The surface covered on the phage XkdN-like protein is a largely hydrophobic helix face with charged residues along one side, flanked by an exposed strand and a loop. The binder is a nanobody that meets it with all three CDR loops and part of its framework. Every verdict on binding here comes from scoring predicted structures, not from measurement.

Target: MLITGDMLLENSKKINSDKREKIKIYIKELDGDLECELLNKEDYLDLILSKEKDKDLEVIYNSCSIFRDDRLIEKLGCKSNPVSVVSKVLKDPTIYRLADLILVASGYGEKDLVSIVEETKN

Starting nanobody: EVQLVESGGGLVQPGRSLTLSCAASGFTLSDFTTGWYRQAPGKQRELVAAIDDGIILLADSVKGRFTISRDNAKNSIYLQMNSLRPEDTALYYCAAISFSLGEYYWGQGTQVTVSS

The two are predicted to dock like this:
Amino acid sequence: MLITGDMLLENSKKINSDKREKIKIYIKELDGDLECELLNKEDYLDLILSKEKDKDLEVIYNSCSIFRDDRLIEKLGCKSNPVSVVSKVLKDPTIYRLADLILVASGYGEKDLVSIVEETKN
Amino acid sequence: EVQLVESGGGLVQPGRSLTLSCAASGFTLSDFTTGWYRQAPGKQRELVAAIDDGIILLADSVKGRFTISRDNAKNSIYLQMNSLRPEDTALYYCAAISFSLGEYYWGQGTQVTVSS
């Protein structure tokens, strides 16, 4: 069945909801649960433009509001580059694993999101 | 050759337990975020649990009932499912995913059916 304009409009309402799904991820380094929001389309587009390490920090910074606290950022000297606050409070191995898990939970690791339709005109 | 092979599914009564196992061959699980997805008929696939070194996620619907673990020496992950409910009925898939490496591996799935 070919996609229709009405299907696109209905899907747009679903994906542009103001409410992001939240998840809790246990972090052994902190022995606690970190609350994160799944990434939306705009968050993912911003990641495409980042260096690989910057992508990991941006994933975590944009997903987990606890890192976007102005007082934390100022106390750790990150006002000129707020995203770097993440690297001040988590070790690099935790950052890499956490960023990947957030992307996986956001659906970017799923298979078969798109496929080529096989022609039957042979 | 690369494989993920799930086992441990079956038919069980509500309130019982099952342990799912997933063994990997052809690659090292500890290089990946690994976990379990499930898909019930007519529903979208959902992430149930994920694990990496020092990182664990459990979906809200299973938190307190399910536990995920990884044994790097056996190159395997496990899902302990306690207090099973009919809504846990699904095909359960093992997955190993690294967004940074661009590698995505999926098992064939094992059926879990929770019914009286």

Numbering is sequential along each chain, not by an antibody scheme. Each trial alters the reference, the best nanobody so far, and substitutions are carried forward only when a variant replaces it.

Trial 1 makes L57Y in CDR2, where the leucine rests against target Ile23, Ile25 and Leu101. The variant ranks higher and becomes the reference. Tyrosine keeps the Ile23 and Leu101 contacts but loses Ile25, so contacts alone do not explain the gain.

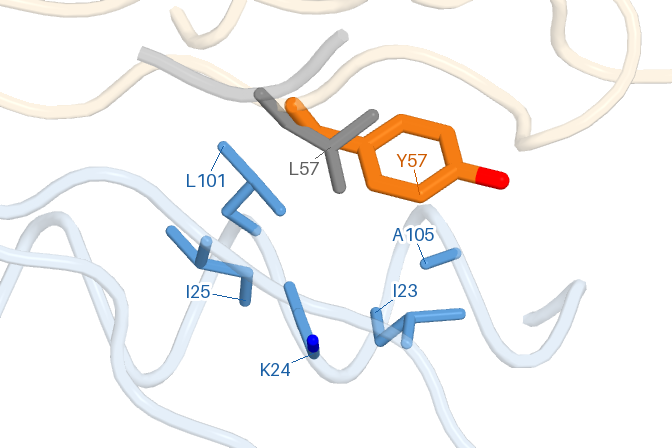
L57Y beside target Ile23, Ile25 and Leu101, with the old side chain gray, the new one orange and target residues blue. Each close-up shows one of several predicted models, with close polar atoms joined by dashes; the description keeps to bonds found in a majority of the models.

Trial 2, A50S/D53K, changes CDR2 residues that touch target Leu101 and Arg97, respectively. Predicted binding is sharply reduced, and the nanobody cannot be placed reliably. A hydroxyl beside leucine or a positive charge beside arginine could be responsible.

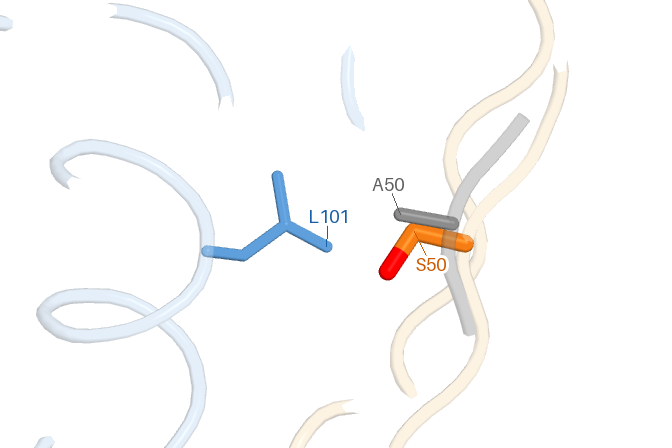
A50S beside target Leu101.

Trial 3 introduces T33W in CDR1, where threonine sits against target Leu101 and Val104. It ranks far lower, with no dependable model of the complex. Tryptophan is probably too bulky for this spot against the helix.

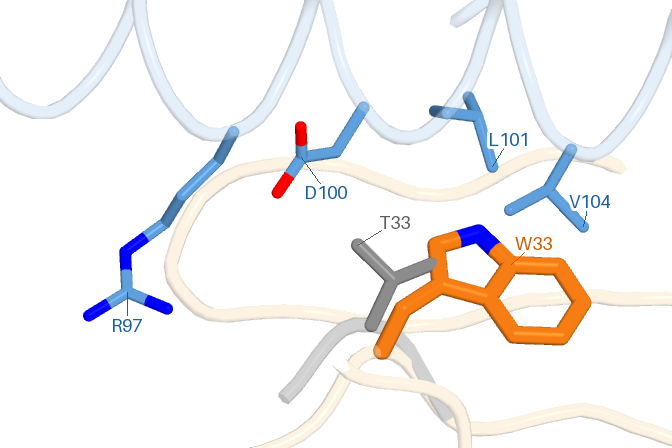
T33W near target Arg97, Asp100, Leu101 and Val104.

In trial 4, S100M replaces a CDR3 serine that touches and hydrogen-bonds to target Tyr96. The substitution is predicted to be very harmful. Methionine only grazes target Asp100, suggesting that a polar contact is lost with little in return.

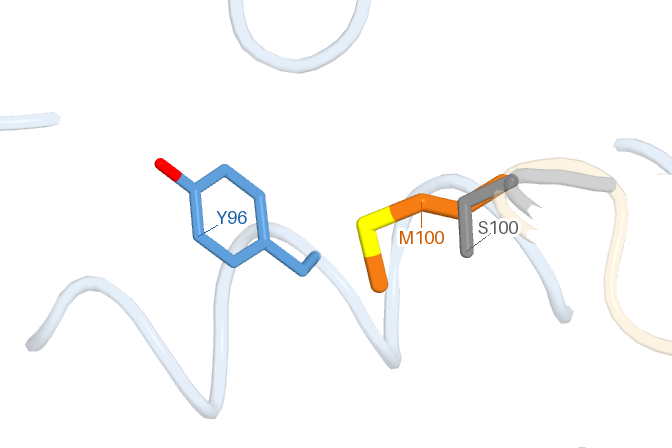
S100M beside target Tyr96.

Trial 5, I55V, shortens a CDR2 side chain lying among target Ile27, Arg97, Leu98 and Leu101. Predicted binding is improved, giving a new reference. Valine retains all but Ile27, while binder Ser100 slips off target Tyr96. The smaller side chain may fit more easily, though no new contact accounts for the gain.

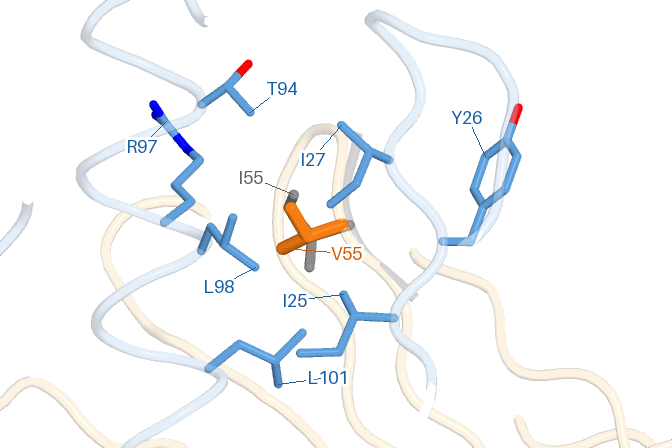
I55V among target Ile27, Arg97, Leu98 and Leu101.

Trial 6 is V55A/I56E. The valine touches target Arg97, Leu98 and Leu101, while the isoleucine lies against target Tyr26 and shares a backbone hydrogen bond with it. The pair ranks lower. Glutamate preserves both Tyr26 interactions, but alanine hardly reaches the target, and binder Asp52 loses its salt bridge to target Arg97. Lost hydrophobic packing is a plausible cause, although neither substitution is tested alone.

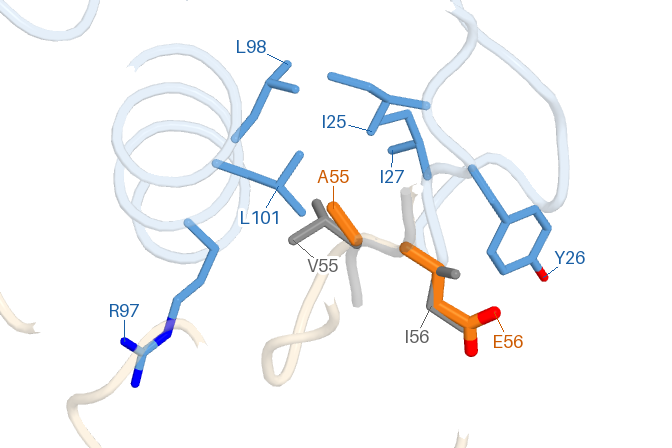
V55A/I56E near target Tyr26, Arg97, Leu98 and Leu101.

Trial 7, D52N/F99P, replaces that salt-bridging CDR2 aspartate and a CDR3 phenylalanine spanning target Asp100, Leu103, Val104, Tyr108 and Gly109. Predicted binding is essentially unchanged, and the reference stays. Binder positions 52 and 53 both lose their salt bridges to target Arg97, and proline keeps only Leu103 and Val104. Gains elsewhere, including a hydrogen bond from binder Thr33 to target Asp100, may compensate.

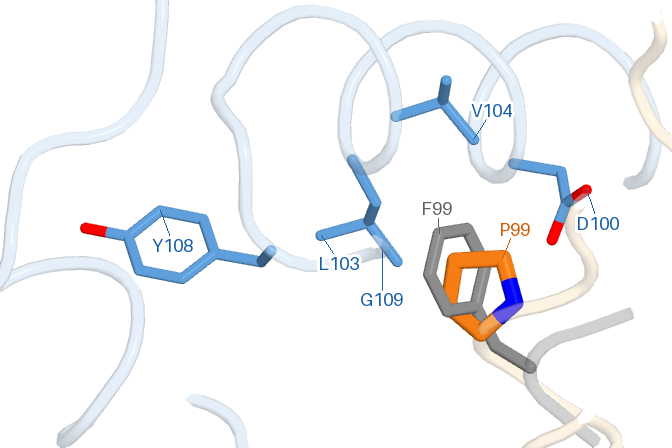
F99P near target Asp100, Leu103, Val104 and Tyr108.

Trial 8 applies S100R/G102N to CDR3 residues that have no consistent target contact in the reference. The variant ranks higher and is carried forward. Arginine forms salt bridges with target Asp56 and Asp100 and leans on Tyr96, while asparagine finds no lasting partner. Binder Arg45 also gains a salt bridge to target Asp112. Reaching the acidic pair is the likeliest benefit, but the substitutions are not separated here.

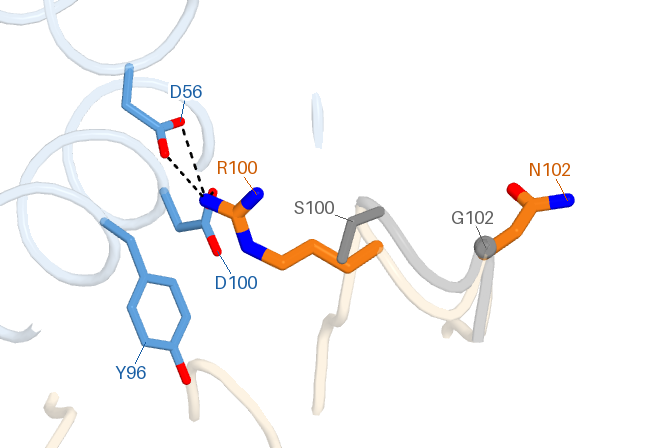
S100R/G102N with target Asp56, Tyr96 and Asp100.

In trial 9, D53G removes a CDR2 side chain that rests on target Arg97. It is predicted to be harmless but is not kept. Glycine scarcely meets Arg97, and small contact shifts occur nearby, so this aspartate appears dispensable.

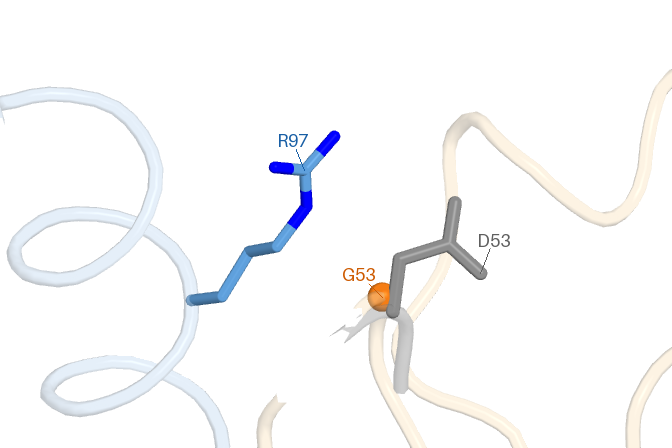
D53G beside target Arg97.

Trial 10, T33V, swaps a hydroxyl for a methyl group on the CDR1 residue touching target Leu101 and Val104. It ranks about level with the reference, which stays. Valine contacts target Asp100 and Val104. Together with the tryptophan result, this suggests that compact size matters more than the hydroxyl.

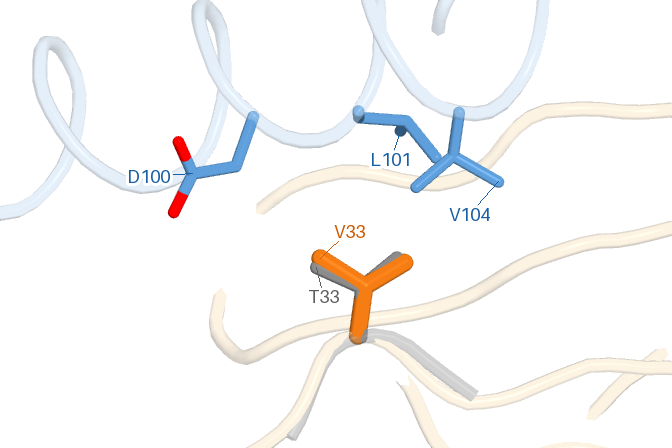
T33V near target Asp100, Leu101 and Val104.

Trial 11 makes D52R/Y104R, replacing the aspartate paired with target Arg97 and a CDR3 tyrosine lying on target Gly109 and Lys111. Predicted binding is greatly reduced. Binder Arg52 bridges to target Asp100 but sits close to the positive Arg97, and binder Arg100 loses its own bridge to Asp100. The arginine at 104 only skims the target loop. Repulsion, competition for the acid and lost packing could all contribute.

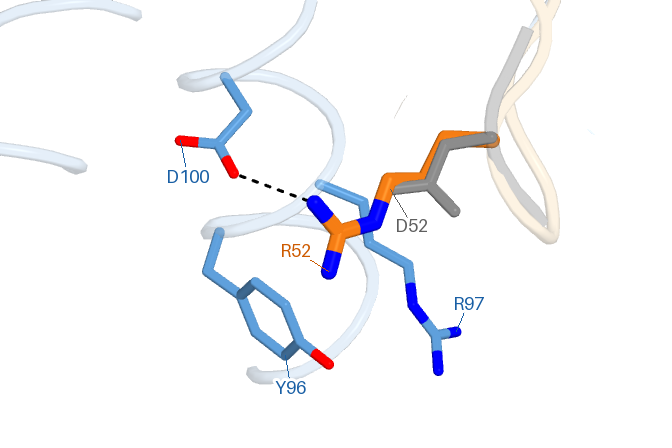
D52R near target Tyr96, Arg97 and Asp100.

Trial 12, T33D/Y57F, alters the threonine on target Leu101 and Val104 and the tyrosine on target Ile23 and Leu101. The result ranks far lower. Phenylalanine keeps the tyrosine's partners and adds target Ile25, whereas aspartate loses Leu101 and lands near target Asp100. Repulsion between the acids seems the likelier cause, though the missing tyrosine hydroxyl may also matter.

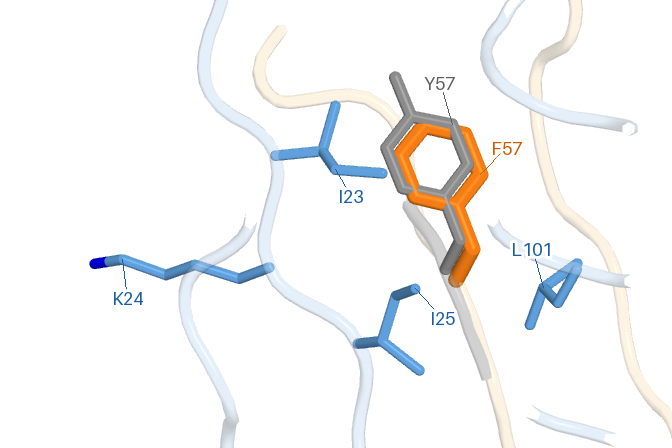
Y57F beside target Ile23, Ile25 and Leu101.

Trial 13 combines F99P/Y104T in CDR3. The phenylalanine covers target Asp100, Leu103, Val104, Tyr108 and Gly109, and the tyrosine touches target Gly109 and Lys111. The pair is predicted to be helpful and enters the reference. Proline keeps all the phenylalanine's partners except Gly109, which threonine still touches. Binder Ser30 gains a backbone hydrogen bond to target Arg97, binder Arg100 bonds to the backbone of target Tyr96, and binder Ile97 reaches target Tyr108. Although some other contacts disappear, smaller side chains and a stiffer backbone may let the loop settle better.

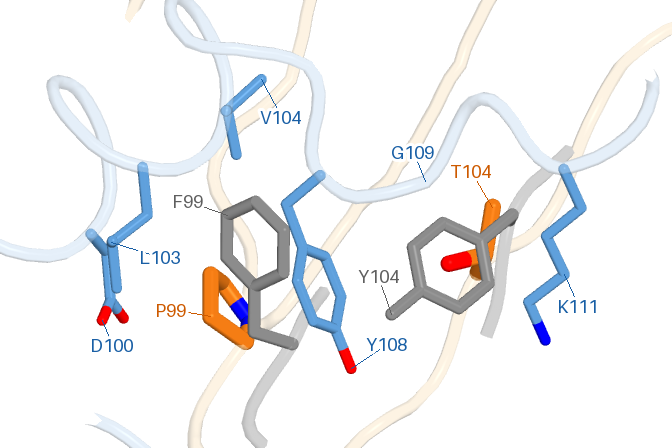
F99P/Y104T near target Leu103, Val104, Tyr108, Gly109 and Lys111.

In trial 14, P99I replaces that proline, which lies on target Asp100, Leu103, Val104 and Tyr108. Predicted binding is about the same, so proline stays. Isoleucine holds Leu103 and Tyr108, while binder Thr104 gains a hydrogen bond to the backbone of target Gly109. Proline's rigidity therefore seems inessential.

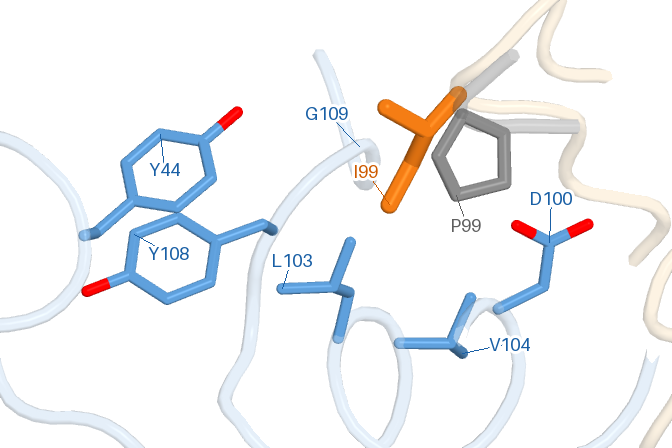
P99I near target Asp100, Leu103, Val104 and Tyr108.

Trial 15, Y57D/T104Y, changes the tyrosine on target Ile23 and the threonine on target Gly109. It ranks far lower and yields no trustworthy binding arrangement. Earlier references accommodate tyrosine at 104, so suspicion falls on placing a charged aspartate against a hydrophobic patch.

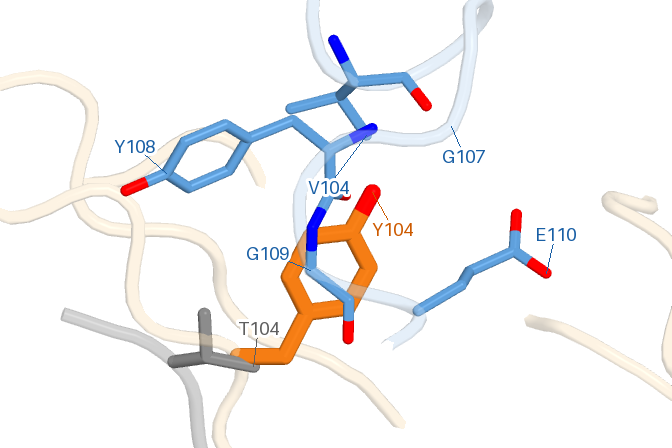
T104Y, laid onto the earlier design's pose, near target Tyr108, Gly109 and Glu110.

Trial 16 makes R100L, replacing the arginine that bridges target Asp56 and Asp100 and bonds to the Tyr96 backbone. Predicted binding is reduced. Leucine loses these interactions and merely brushes Asp100. Like methionine, it offers the acids no side-chain hydrogen-bond donor, which probably explains the decline.

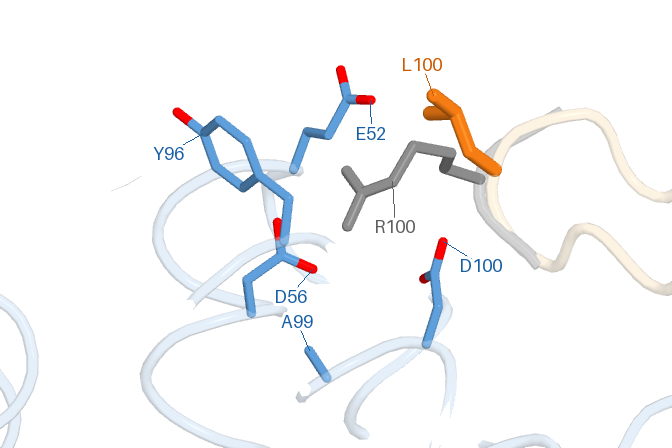
R100L near target Asp56, Tyr96 and Asp100.

Trial 17, G54A, adds a methyl group to a CDR2 glycine whose backbone hydrogen-bonds to that of target Lys28. This is predicted to be harmful. The bond survives and alanine touches target Thr94 and Arg97, but Arg97 loses its salt bridge with binder Asp53 and its contact with binder Val55. The methyl may crowd the site or distort a turn suited to glycine.

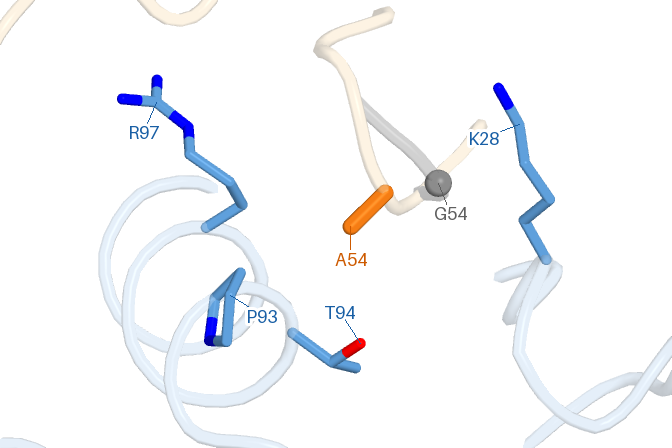
G54A near target Lys28, Thr94 and Arg97.

In trial 18, R100H revisits the arginine engaging target Asp56, Asp100 and Tyr96. The ranking hardly moves, and arginine is retained. Histidine hydrogen-bonds to both acids and still lies against Tyr96, suggesting that hydrogen bonds can stand in for salt bridges here.

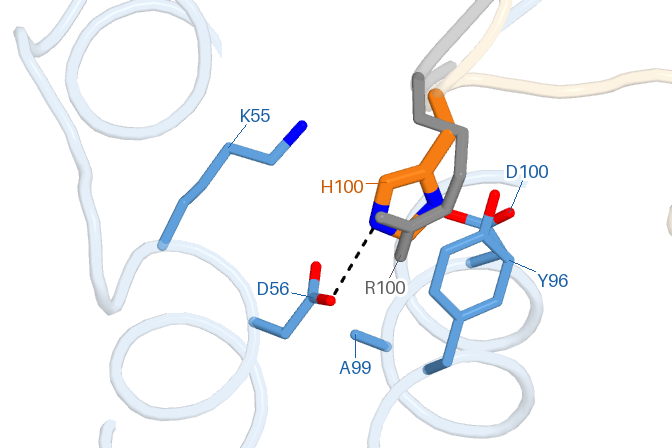
R100H near target Asp56, Tyr96 and Asp100.

Trial 19, N102Y, replaces a CDR3 asparagine that now hydrogen-bonds to target Tyr108. Predicted binding is effectively unchanged, and the reference stands. Tyrosine touches target Ile48 instead, apparently an even trade of a polar contact for a hydrophobic one.

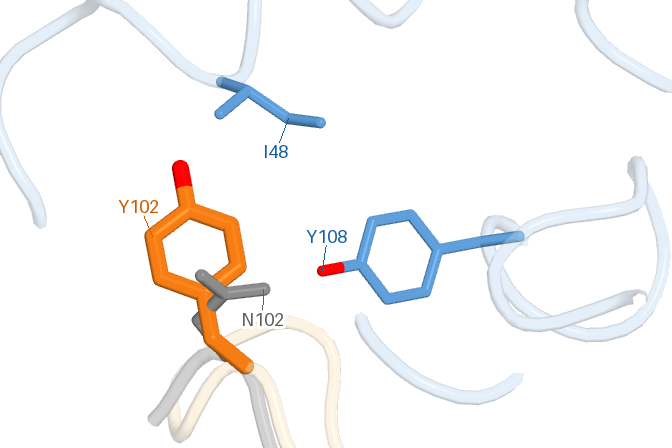
N102Y with target Ile48 and Tyr108.

The best design is the reference from trial 13. It carries I55V/L57Y/F99P/S100R/G102N/Y104T, ranks far higher than the start and has a confidently predicted interface.

Final nanobody: EVQLVESGGGLVQPGRSLTLSCAASGFTLSDFTTGWYRQAPGKQRELVAAIDDGVIYLADSVKGRFTISRDNAKNSIYLQMNSLRPEDTALYYCAAISPRLNETYWGQGTQVTVSS

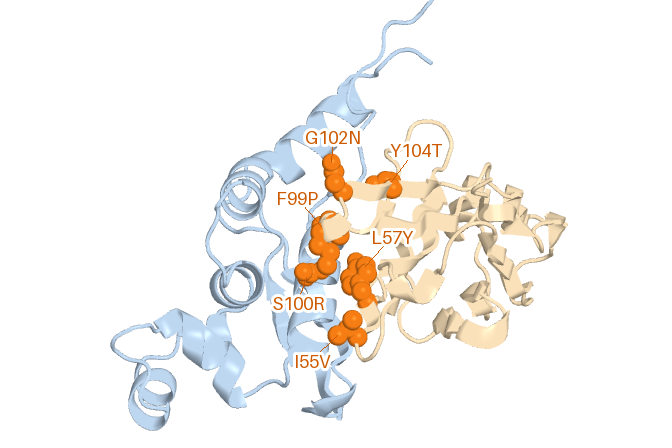
The final complex, with the target pale blue, the binder pale orange and side chains that differ from the start as orange spheres.

Against this target, the predictions favor a closely fitted hydrophobic center with polar partners around it. Compact residues suit the helix: threonine or valine at binder position 33 against target Val104, and valine at 55 against target Leu98 and Leu101. Tyrosine is favored at 57, over target Ile23. The backbones of binder Gly54 and Ile56 hydrogen-bond to target Lys28 and Tyr26, while the CDR2 aspartates complement target Arg97 but appear to tolerate neutral replacements. In CDR3, position 100 does best with arginine or histidine reaching target Asp56 and Asp100. Proline or isoleucine serves at 99 alongside threonine at 104, and 102 accepts asparagine or tyrosine.

The predictions disfavor bulk at binder position 33, even a methyl at 54, and nonpolar side chains at 100. Paired substitutions also argue, less certainly, against alanine at 55, acids at 33 or 57, and positive charges facing target Arg97.